Interviewer: The design is an antibody Fv against an SLH domain-containing protein from Bacillus cereus.

The target: MGDEHGNFRPKATLTRTEMAQVLTNAFDLQAKGSHTFNDVSANSWAKNAISAIQTNGITAGIGDNKFGPSMKVKREQYAQFLYKAILHDMEQGQQ

The starting design: VH: QVQLVQSGAEVKKPGSSVKVSCKASGYTFDDYSINWVRQAPGQGLEWMGRVVPIFGLTDYAEKFKKRVTITADKSTSTAYMELSSLRSEDTAVYYCARQDILDGYFDYWGQGTLVTVSS VL: EIVLTQSPDFQSVTPKEKVTITCSANSAVKRVYWYQQKPDQSPKLWVHGNTNLASGVPSRFSGSGSGTDFTLTINSLEAEDAATYYCHHRHGSLHTFGGGTKVEIK

Co-folded model of the target and the binder:
Amino acid sequence: MGDEHGNFRPKATLTRTEMAQVLTNAFDLQAKGSHTFNDVSANSWAKNAISAIQTNGITAGIGDNKFGPSMKVKREQYAQFLYKAILHDMEQGQQ
Amino acid sequence: QVQLVQSGAEVKKPGSSVKVSCKASGYTFDDYSINWVRQAPGQGLEWMGRVVPIFGLTDYAEKFKKRVTITADKSTSTAYMELSSLRSEDTAVYYCARQDILDGYFDYWGQGTLVTVSS
Amino acid sequence: EIVLTQSPDFQSVTPKEKVTITCSANSAVKRVYWYQQKPDQSPKLWVHGNTNLASGVPSRFSGSGSGTDFTLTINSLEAEDAATYYCHHRHGSLHTFGGGTKVEIK
Repeated sequence: MGDEHGNFRPKATLTRTEMAQVLTNAFDLQAKGSHTFNDVSANSWAKNAISAIQTNGITAGIGDNKFGPSMKVKREQYAQFLYKAILHDMEQGQQ
Repeated sequence: QVQLVQSGAEVKKPGSSVKVSCKASGYTFDDYSINWVRQAPGQGLEWMGRVVPIFGLTDYAEKFKKRVTITADKSTSTAYMELSSLRSEDTAVYYCARQDILDGYFDYWGQGTLVTVSS
Repeated sequence: EIVLTQSPDFQSVTPKEKVTITCSANSAVKRVYWYQQKPDQSPKLWVHGNTNLASGVPSRFSGSGSGTDFTLTINSLEAEDAATYYCHHRHGSLHTFGGGTKVEIK
């Protein structure tokens, strides 16, 4: 099925970087500044998405100013990301 | 096969309530929100609200916020829309429609439920 | 509040001619979706993400546009294309539809 997040299905195993991109696209998140994580390359293809999910309060990272860009997203973490993105969407999309 | 099967047509008096059901099958119910859209005779589509079953979250259009309640029963994969204080202008076909939580479009629609409000 | 305005409300078009339907938003939006509805039927997803045809939609249909202006085009009208077409946008948790464009065969 083609969809707005590039034919990517929610139950697929994702890295945290991939999840950041999926959520940023799905919810039209706009970064409110640069991310503060110390384990994300300045040349990361997903730098903007990681900034967007952090600065919109979707994630605070994994502690010690780290994002964990290559870590796989567990089902519990996916649900937490999705919940935060939906709550953000409800707050921002309503006038 | 994804299906959304709605309850049958209803005739109601002004001031009463109606509760329309939408039984989903052929997919994982929690992975999608259910939206409710109505269409008065000869008129366009009007979004009323939605439920996100996995979290039990609801959102309503401002126009309906005080009169509509949308719920989901995960054990039966069924969503419900209840509209209270019915008026003649609430006469419409009421649709349920599925939306992937990560998308914005409605990919499958129920067959519609005609609700007629008359004195 | 996002408002979608469709134009025209109605067109009667000779078979094989081009049909153009517009959807204008009152402020910039990233995506609109299109639905086809025939009389006494439920709407069907037709185009999503501005340009992606839903499964089973003939290639004579195309979607285009960005910003505030979006278009659904039928490059050569067939009899089975007579229907009402709606554009749709999600803004946050809210949804809105255009008023519809009814297309008939002349």

How does it sit?

Designer: The structures and outcomes here are a model's predictions, plausible but never measured. Numbering is sequential along each chain; binder residues are marked heavy or light, and unmarked ones are the target's.

Heavy Phe55, Leu57 and Ile101 cover a hydrophobic helical face formed by target Leu82, Tyr83, Ile86, Leu87 and Met90. Heavy Leu102 meets target Ala26 and Phe27. Light Arg31 and Arg90 form salt bridges with target Asp28 and Asp89, respectively. Each variant is compared with the incumbent, the best design so far.

Interviewer: What does light Ser93Trp do? That CDR-L3 serine rests against target Met90.

Designer: It ranks about level, so the incumbent stays. Tryptophan touches Met90 and Gly93 and makes a backbone hydrogen bond to Asp89, while heavy Leu102 loses target Phe27. The gains and the loss may cancel.

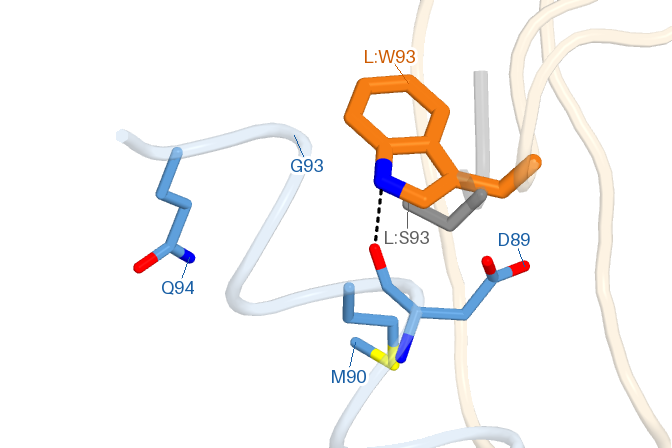
Light Ser93Trp near target Asp89, Met90 and Gly93, with the old side chain gray, the new one orange and target residues blue. These views use one predicted model apiece and draw its polar contacts as dashes; the text follows the consensus of the predictions, so the two can differ.

Interviewer: And heavy Gly104Asp, where the CDR-H3 glycine has no lasting contact?

Designer: This ranks higher and becomes the incumbent. Aspartate lies against His5 and hydrogen-bonds to it. Heavy Tyr105 and light His48 also pick up target Glu4, and heavy Phe55 reaches target Ala79. Engaging the target's N-terminal loop probably outweighs the like charge of nearby Asp28.

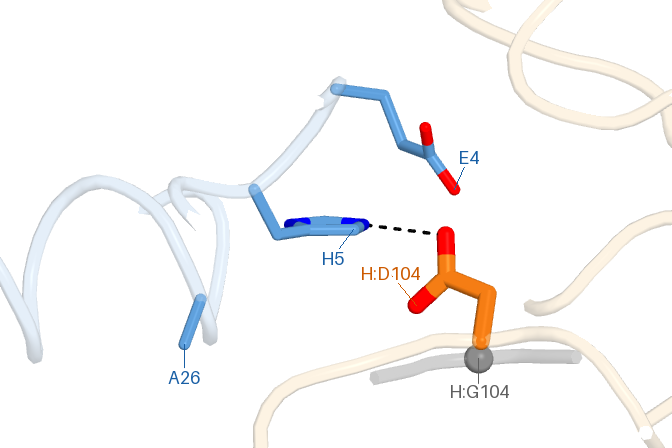
Heavy Gly104Asp with target Glu4, His5 and Ala26.

Interviewer: What about heavy Leu102Glu with light Gly92Asn/Ser93Met?

Designer: The leucine now touches target Arg9 and Ala26, the glycine grazes the helix around Asp89, and the serine contacts Met90 and bonds backbone to backbone with Asp89. The variant ranks far lower, with no reliable placement on the target. A charge in hydrophobic surroundings could be costly, but the three mutations cannot be separated.

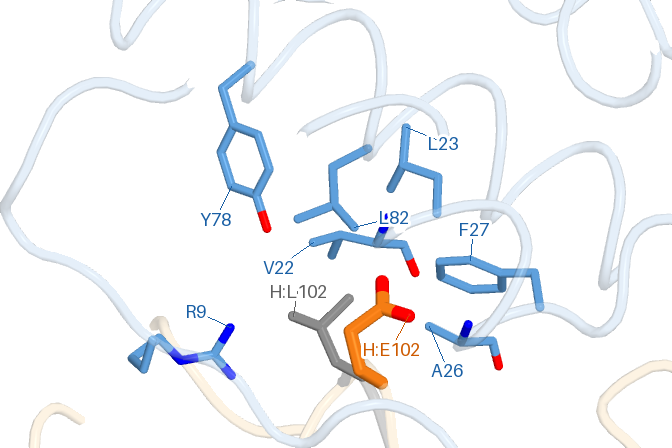
Heavy Leu102Glu laid onto the earlier pose, among target Val22, Ala26, Phe27 and Leu82.

Interviewer: Light Tyr33, in CDR-L1, leans on target Glu4. How does light Tyr33Gln fare?

Designer: The ranking hardly moves, and tyrosine stays. Glutamine finds no regular partner, and heavy Asp104 loses its bond to target His5. Other changes may compensate, including a salt bridge from light Lys30 to target Asp28 and less repulsion around heavy Asp103.

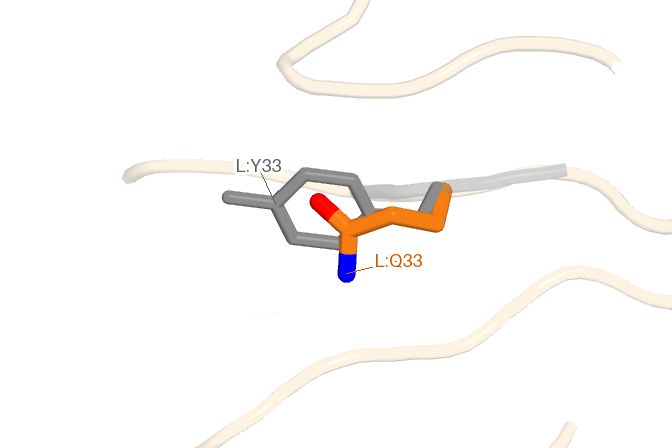
Light Tyr33Gln, with the old binder laid onto the new pose and no target residue near enough to draw.

Interviewer: And heavy Asp104Glu with light Arg31Ser/Leu94Phe?

Designer: The aspartate and arginine both bond to target His5, the arginine also engages Glu4 and Asp28, and the leucine touches Gly93. This combination ranks far lower, and its pose is uncertain. Disturbing both partners of His5 is a plausible cause, though no single mutation can be blamed.

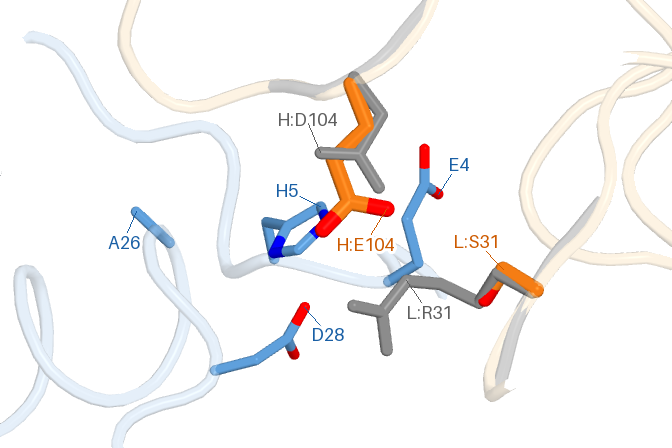
Heavy Asp104Glu and light Arg31Ser laid onto the earlier pose, near target Glu4, His5 and Asp28.

Interviewer: Heavy Asp30, in CDR-H1, has no consistent target contact. What happens with heavy Asp30Asn?

Designer: It ranks far lower, without a dependable pose. The mutation removes a charge, but the contacts do not explain the drop.

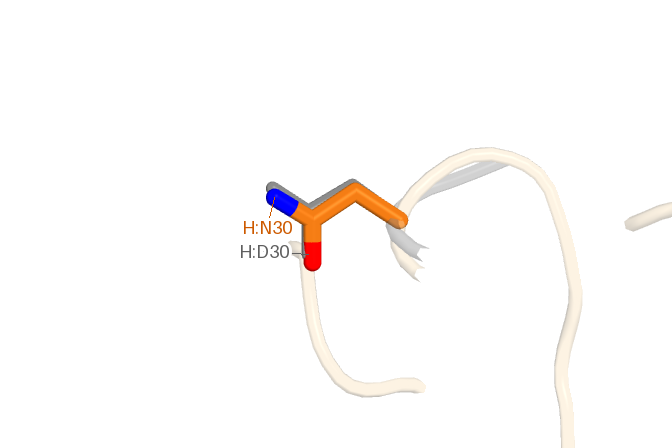
Heavy Asp30Asn laid onto the earlier pose, with no target residue within drawing range.

Interviewer: How about heavy Leu102Ile, at the leucine touching target Arg9 and Ala26?

Designer: That also ranks far lower and cannot be placed with confidence. Isoleucine is similarly hydrophobic but branches nearer the backbone, which suggests that shape matters here.

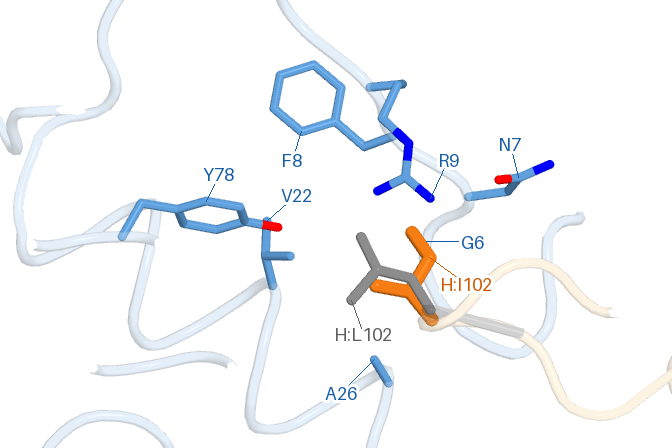
Heavy Leu102Ile laid onto the earlier pose, near target Arg9, Val22 and Ala26.

Interviewer: And heavy Ile101Leu/Leu102Phe/Asp103Ala?

Designer: The isoleucine touches target Leu82 and Ile86, the leucine Arg9 and Ala26, and the aspartate sits near the like charges of Asp3 and Glu4. The variant ranks higher, so all three mutations carry forward.

Heavy Leu101 keeps the same partners, while heavy Phe102 adds target Val22, Leu23, Phe27, Tyr78 and Leu82. The alanine makes no lasting contact, and some contacts elsewhere with Glu4 and Ile86 lapse. Filling a hydrophobic pocket and easing repulsion may both help; neither is isolated.

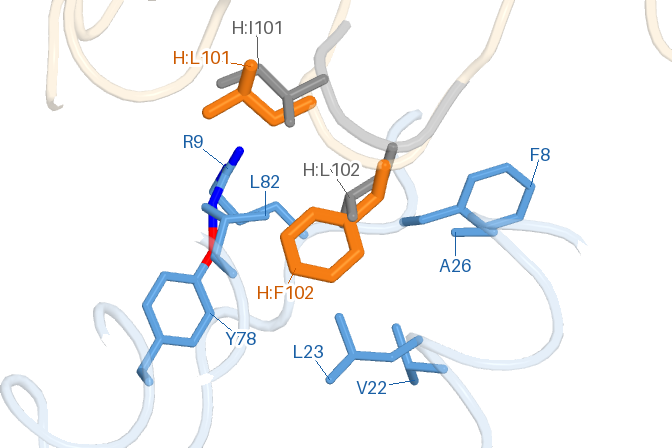
Heavy Ile101Leu/Leu102Phe with target Val22, Leu23, Tyr78 and Leu82.

Interviewer: What of heavy Asp100Pro/Phe102Tyr with light Leu94Pro?

Designer: The aspartate forms a salt bridge with target Arg9, the phenylalanine fills that pocket, and the leucine meets Gly93. This ranks lower than the incumbent. Heavy Pro100 touches target Gly6 instead, and light Pro94 only brushes target Gly93. Tyrosine hydrogen-bonds to Tyr78 but gives up Leu23, Ala26 and Phe27, among others. The lost bridge and altered pocket fit may share the blame.

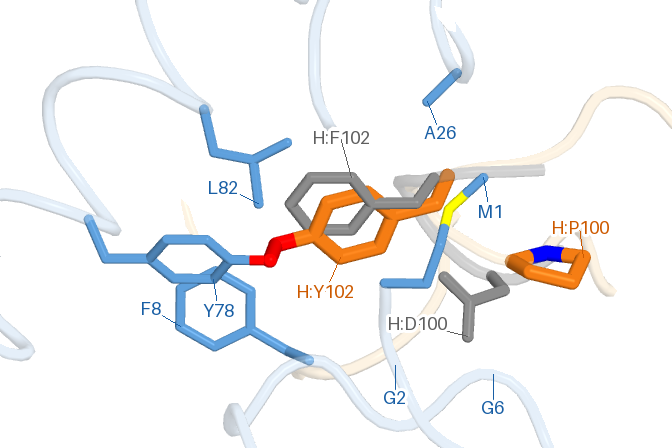
Heavy Asp100Pro/Phe102Tyr with target Gly6, Phe8, Tyr78 and Leu82.

Interviewer: Light Ser93 touches target Asp89 and Met90, with a backbone bond to the former. What about light Ser93Ile?

Designer: It ranks far lower. Isoleucine contacts Met90 and Gly93, but the backbone bond disappears, as do the contacts of light Leu94 with target Gly93 and heavy Asp31 with target Arg9. Tryptophan makes a backbone bond here and is tolerated in the starting design, so branching near the backbone seems a likelier problem than bulk.

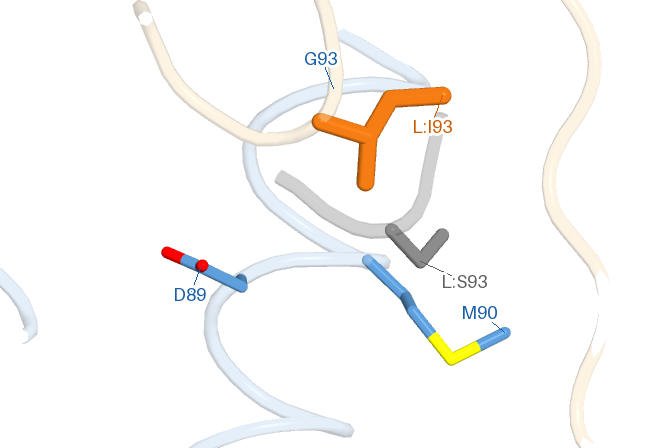
Light Ser93Ile beside target Asp89, Met90 and Gly93.

Interviewer: And heavy Asp100Ser/Asp107Glu with light Ser93Asn?

Designer: Heavy Asp100 pairs with target Arg9, heavy Asp107 has no regular partner, and light Ser93 holds target Asp89 and Met90. The variant ranks far lower and yields no trustworthy pose. Removing the charge facing Arg9 may contribute, but so may the other mutations.

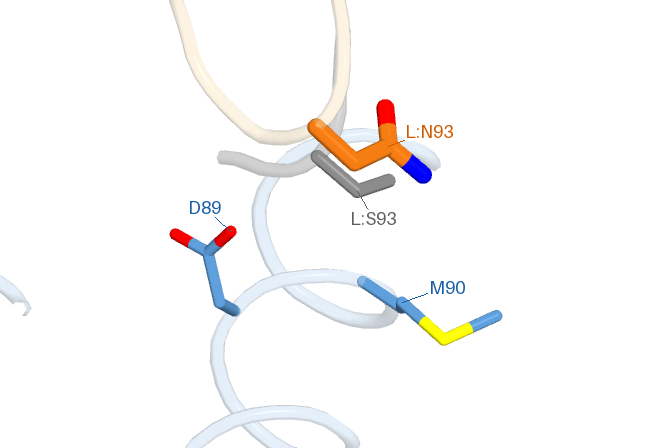
Light Ser93Asn beside target Asp89 and Met90.

Interviewer: Light Arg90, in CDR-L3, bridges target Asp28 and Asp89 and bonds to the Ala26 backbone. How does light Arg90Lys do?

Designer: Lysine ranks higher and joins the incumbent. It keeps only the Asp89 salt bridge, so the contacts do not account for the gain. Perhaps its smaller charged tip fits more easily.

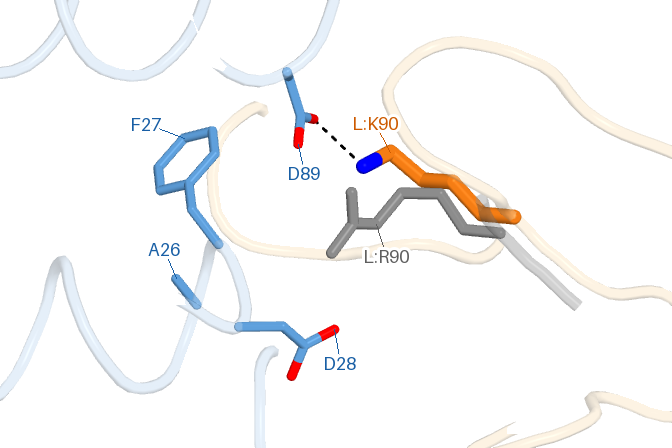
Light Arg90Lys with target Ala26, Asp28 and Asp89.

Interviewer: What about heavy Tyr105Pro? That CDR-H3 tyrosine now just skims target Gly6.

Designer: The two rank about equally, and the incumbent stands. Proline makes no persistent contact, and heavy Asp104 and light Arg31 lose contacts with target His5. Those particular contacts may be dispensable in this setting.

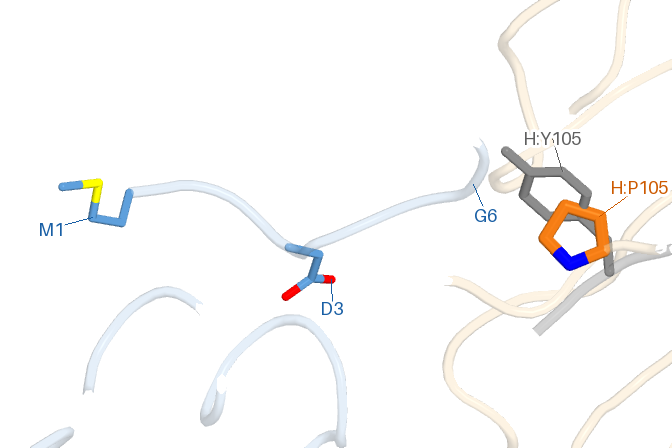
Heavy Tyr105Pro near target Met1, Asp3 and Gly6.

Interviewer: And heavy Leu57Tyr/Phe102Leu with light Lys30Ile?

Designer: The CDR-H2 leucine lies on target Tyr83, Leu87 and Met90, the phenylalanine occupies the pocket, and the lysine pairs with Asp28. Together the mutations rank far lower, and the pose shifts. Tyrosine trades Tyr83 for Ile86, heavy Leu102 reaches only target Pro10 and Ala26, and isoleucine touches Asp28 without a salt bridge. The His5 hydrogen bonds go too. An underfilled pocket is one likely contributor.

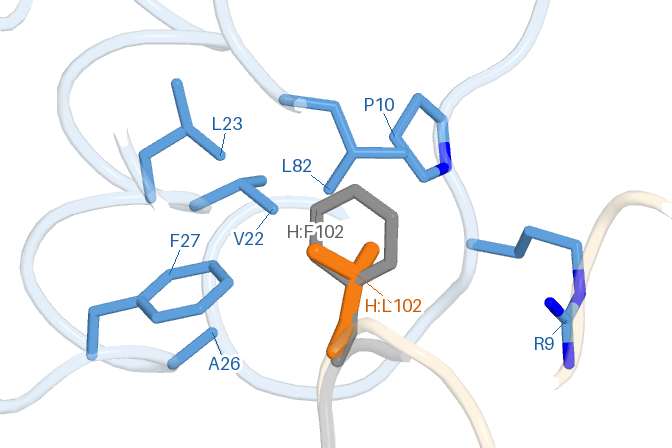
Heavy Phe102Leu among target Pro10, Val22, Ala26 and Phe27.

Interviewer: Heavy Arg98, at the base of CDR-H3, has no stable target contact. What does heavy Arg98Gly change?

Designer: The rank is essentially unchanged, and arginine stays. Glycine has no such contact either, so the position probably contributes little directly.

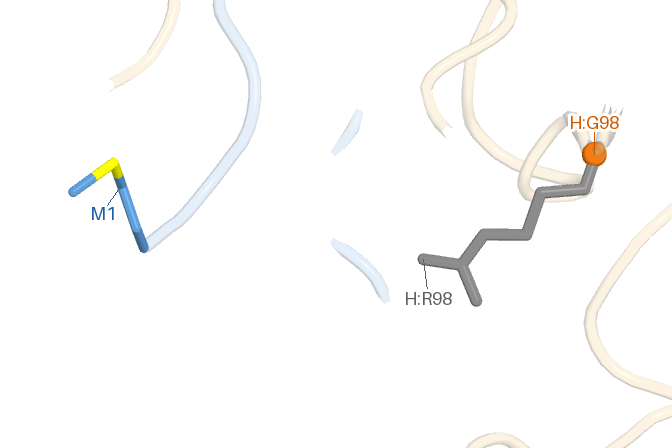
Heavy Arg98Gly with target Met1.

Interviewer: And heavy Asp100Gln, at the aspartate paired with target Arg9?

Designer: Glutamine ranks far lower. It merely grazes Gly6 and Asn7, while heavy Asp31 loses target Arg9 and heavy Leu101 loses target Ile86. This single mutation suggests that the salt bridge steadies its surroundings, consistent with the proline and serine variants here.

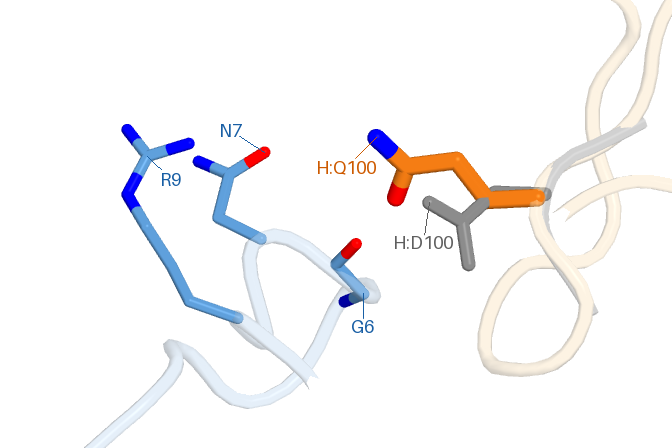
Heavy Asp100Gln near target Gly6, Asn7 and Arg9.

Interviewer: How about heavy Leu101Tyr, where leucine rests on target Leu82 and Ile86?

Designer: It ranks on a par with the incumbent and is not adopted. Tyrosine keeps both partners; heavy Val52 gains target Ile86, and heavy Phe102 loses target Arg9. This site seems to accept several large side chains.

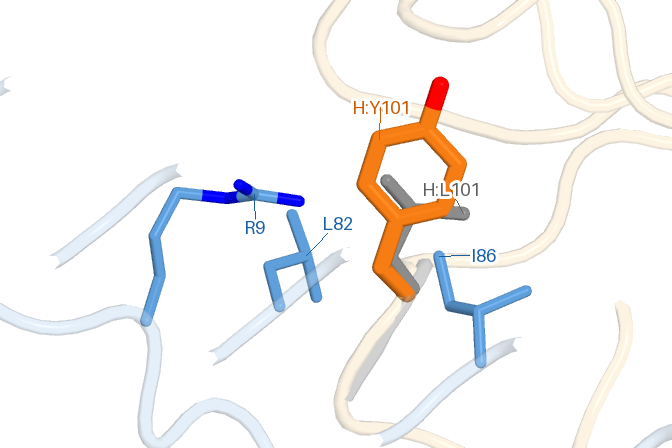
Heavy Leu101Tyr with target Arg9, Leu82 and Ile86.

Interviewer: Which design is best overall?

Designer: The one carrying heavy Ile101Leu/Leu102Phe/Asp103Ala/Gly104Asp and light Arg90Lys. It ranks far higher than the start, and its interface is confidently predicted.

Its sequence: VH: QVQLVQSGAEVKKPGSSVKVSCKASGYTFDDYSINWVRQAPGQGLEWMGRVVPIFGLTDYAEKFKKRVTITADKSTSTAYMELSSLRSEDTAVYYCARQDLFADYFDYWGQGTLVTVSS VL: EIVLTQSPDFQSVTPKEKVTITCSANSAVKRVYWYQQKPDQSPKLWVHGNTNLASGVPSRFSGSGSGTDFTLTINSLEAEDAATYYCHHKHGSLHTFGGGTKVEIK

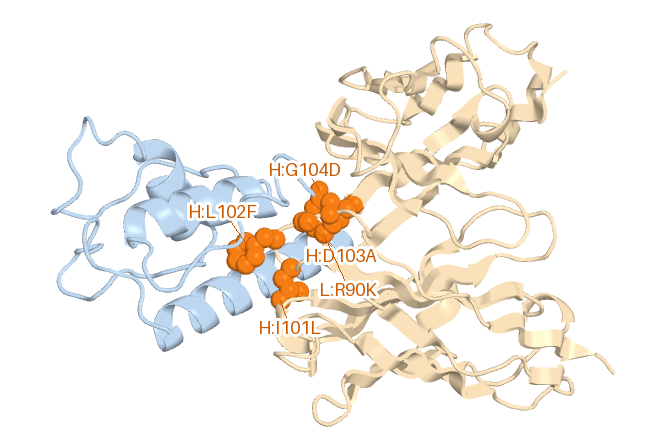
The final complex, with the target pale blue, the binder pale orange and side chains that differ from the start as orange spheres.

Interviewer: What does this target want from a binder?

Designer: The predictions favor a hydrophobic center. Heavy Phe55, Leu57 and Leu101 cover the target helix from Leu82 to Met90, with tyrosine also tolerated at heavy 101. Phenylalanine at heavy 102 fills the pocket lined by target Val22, Leu23, Ala26, Phe27, Tyr78 and Leu82, although no variant isolates its benefit.

Around that center, they favor matched polar partners: aspartate at heavy 100 for target Arg9, aspartate at heavy 104 near target His5, lysine at light 90 for target Asp89, and positive side chains at light 30 and 31 for target Asp28. An uncharged heavy 103 probably suits the acidic target Asp3 and Glu4, and light 93 should preserve its backbone bond to target Asp89.

They argue against removing the charge at heavy 100, against isoleucine at heavy 102 or light 93, and, for reasons the contacts leave open, against asparagine at heavy 30.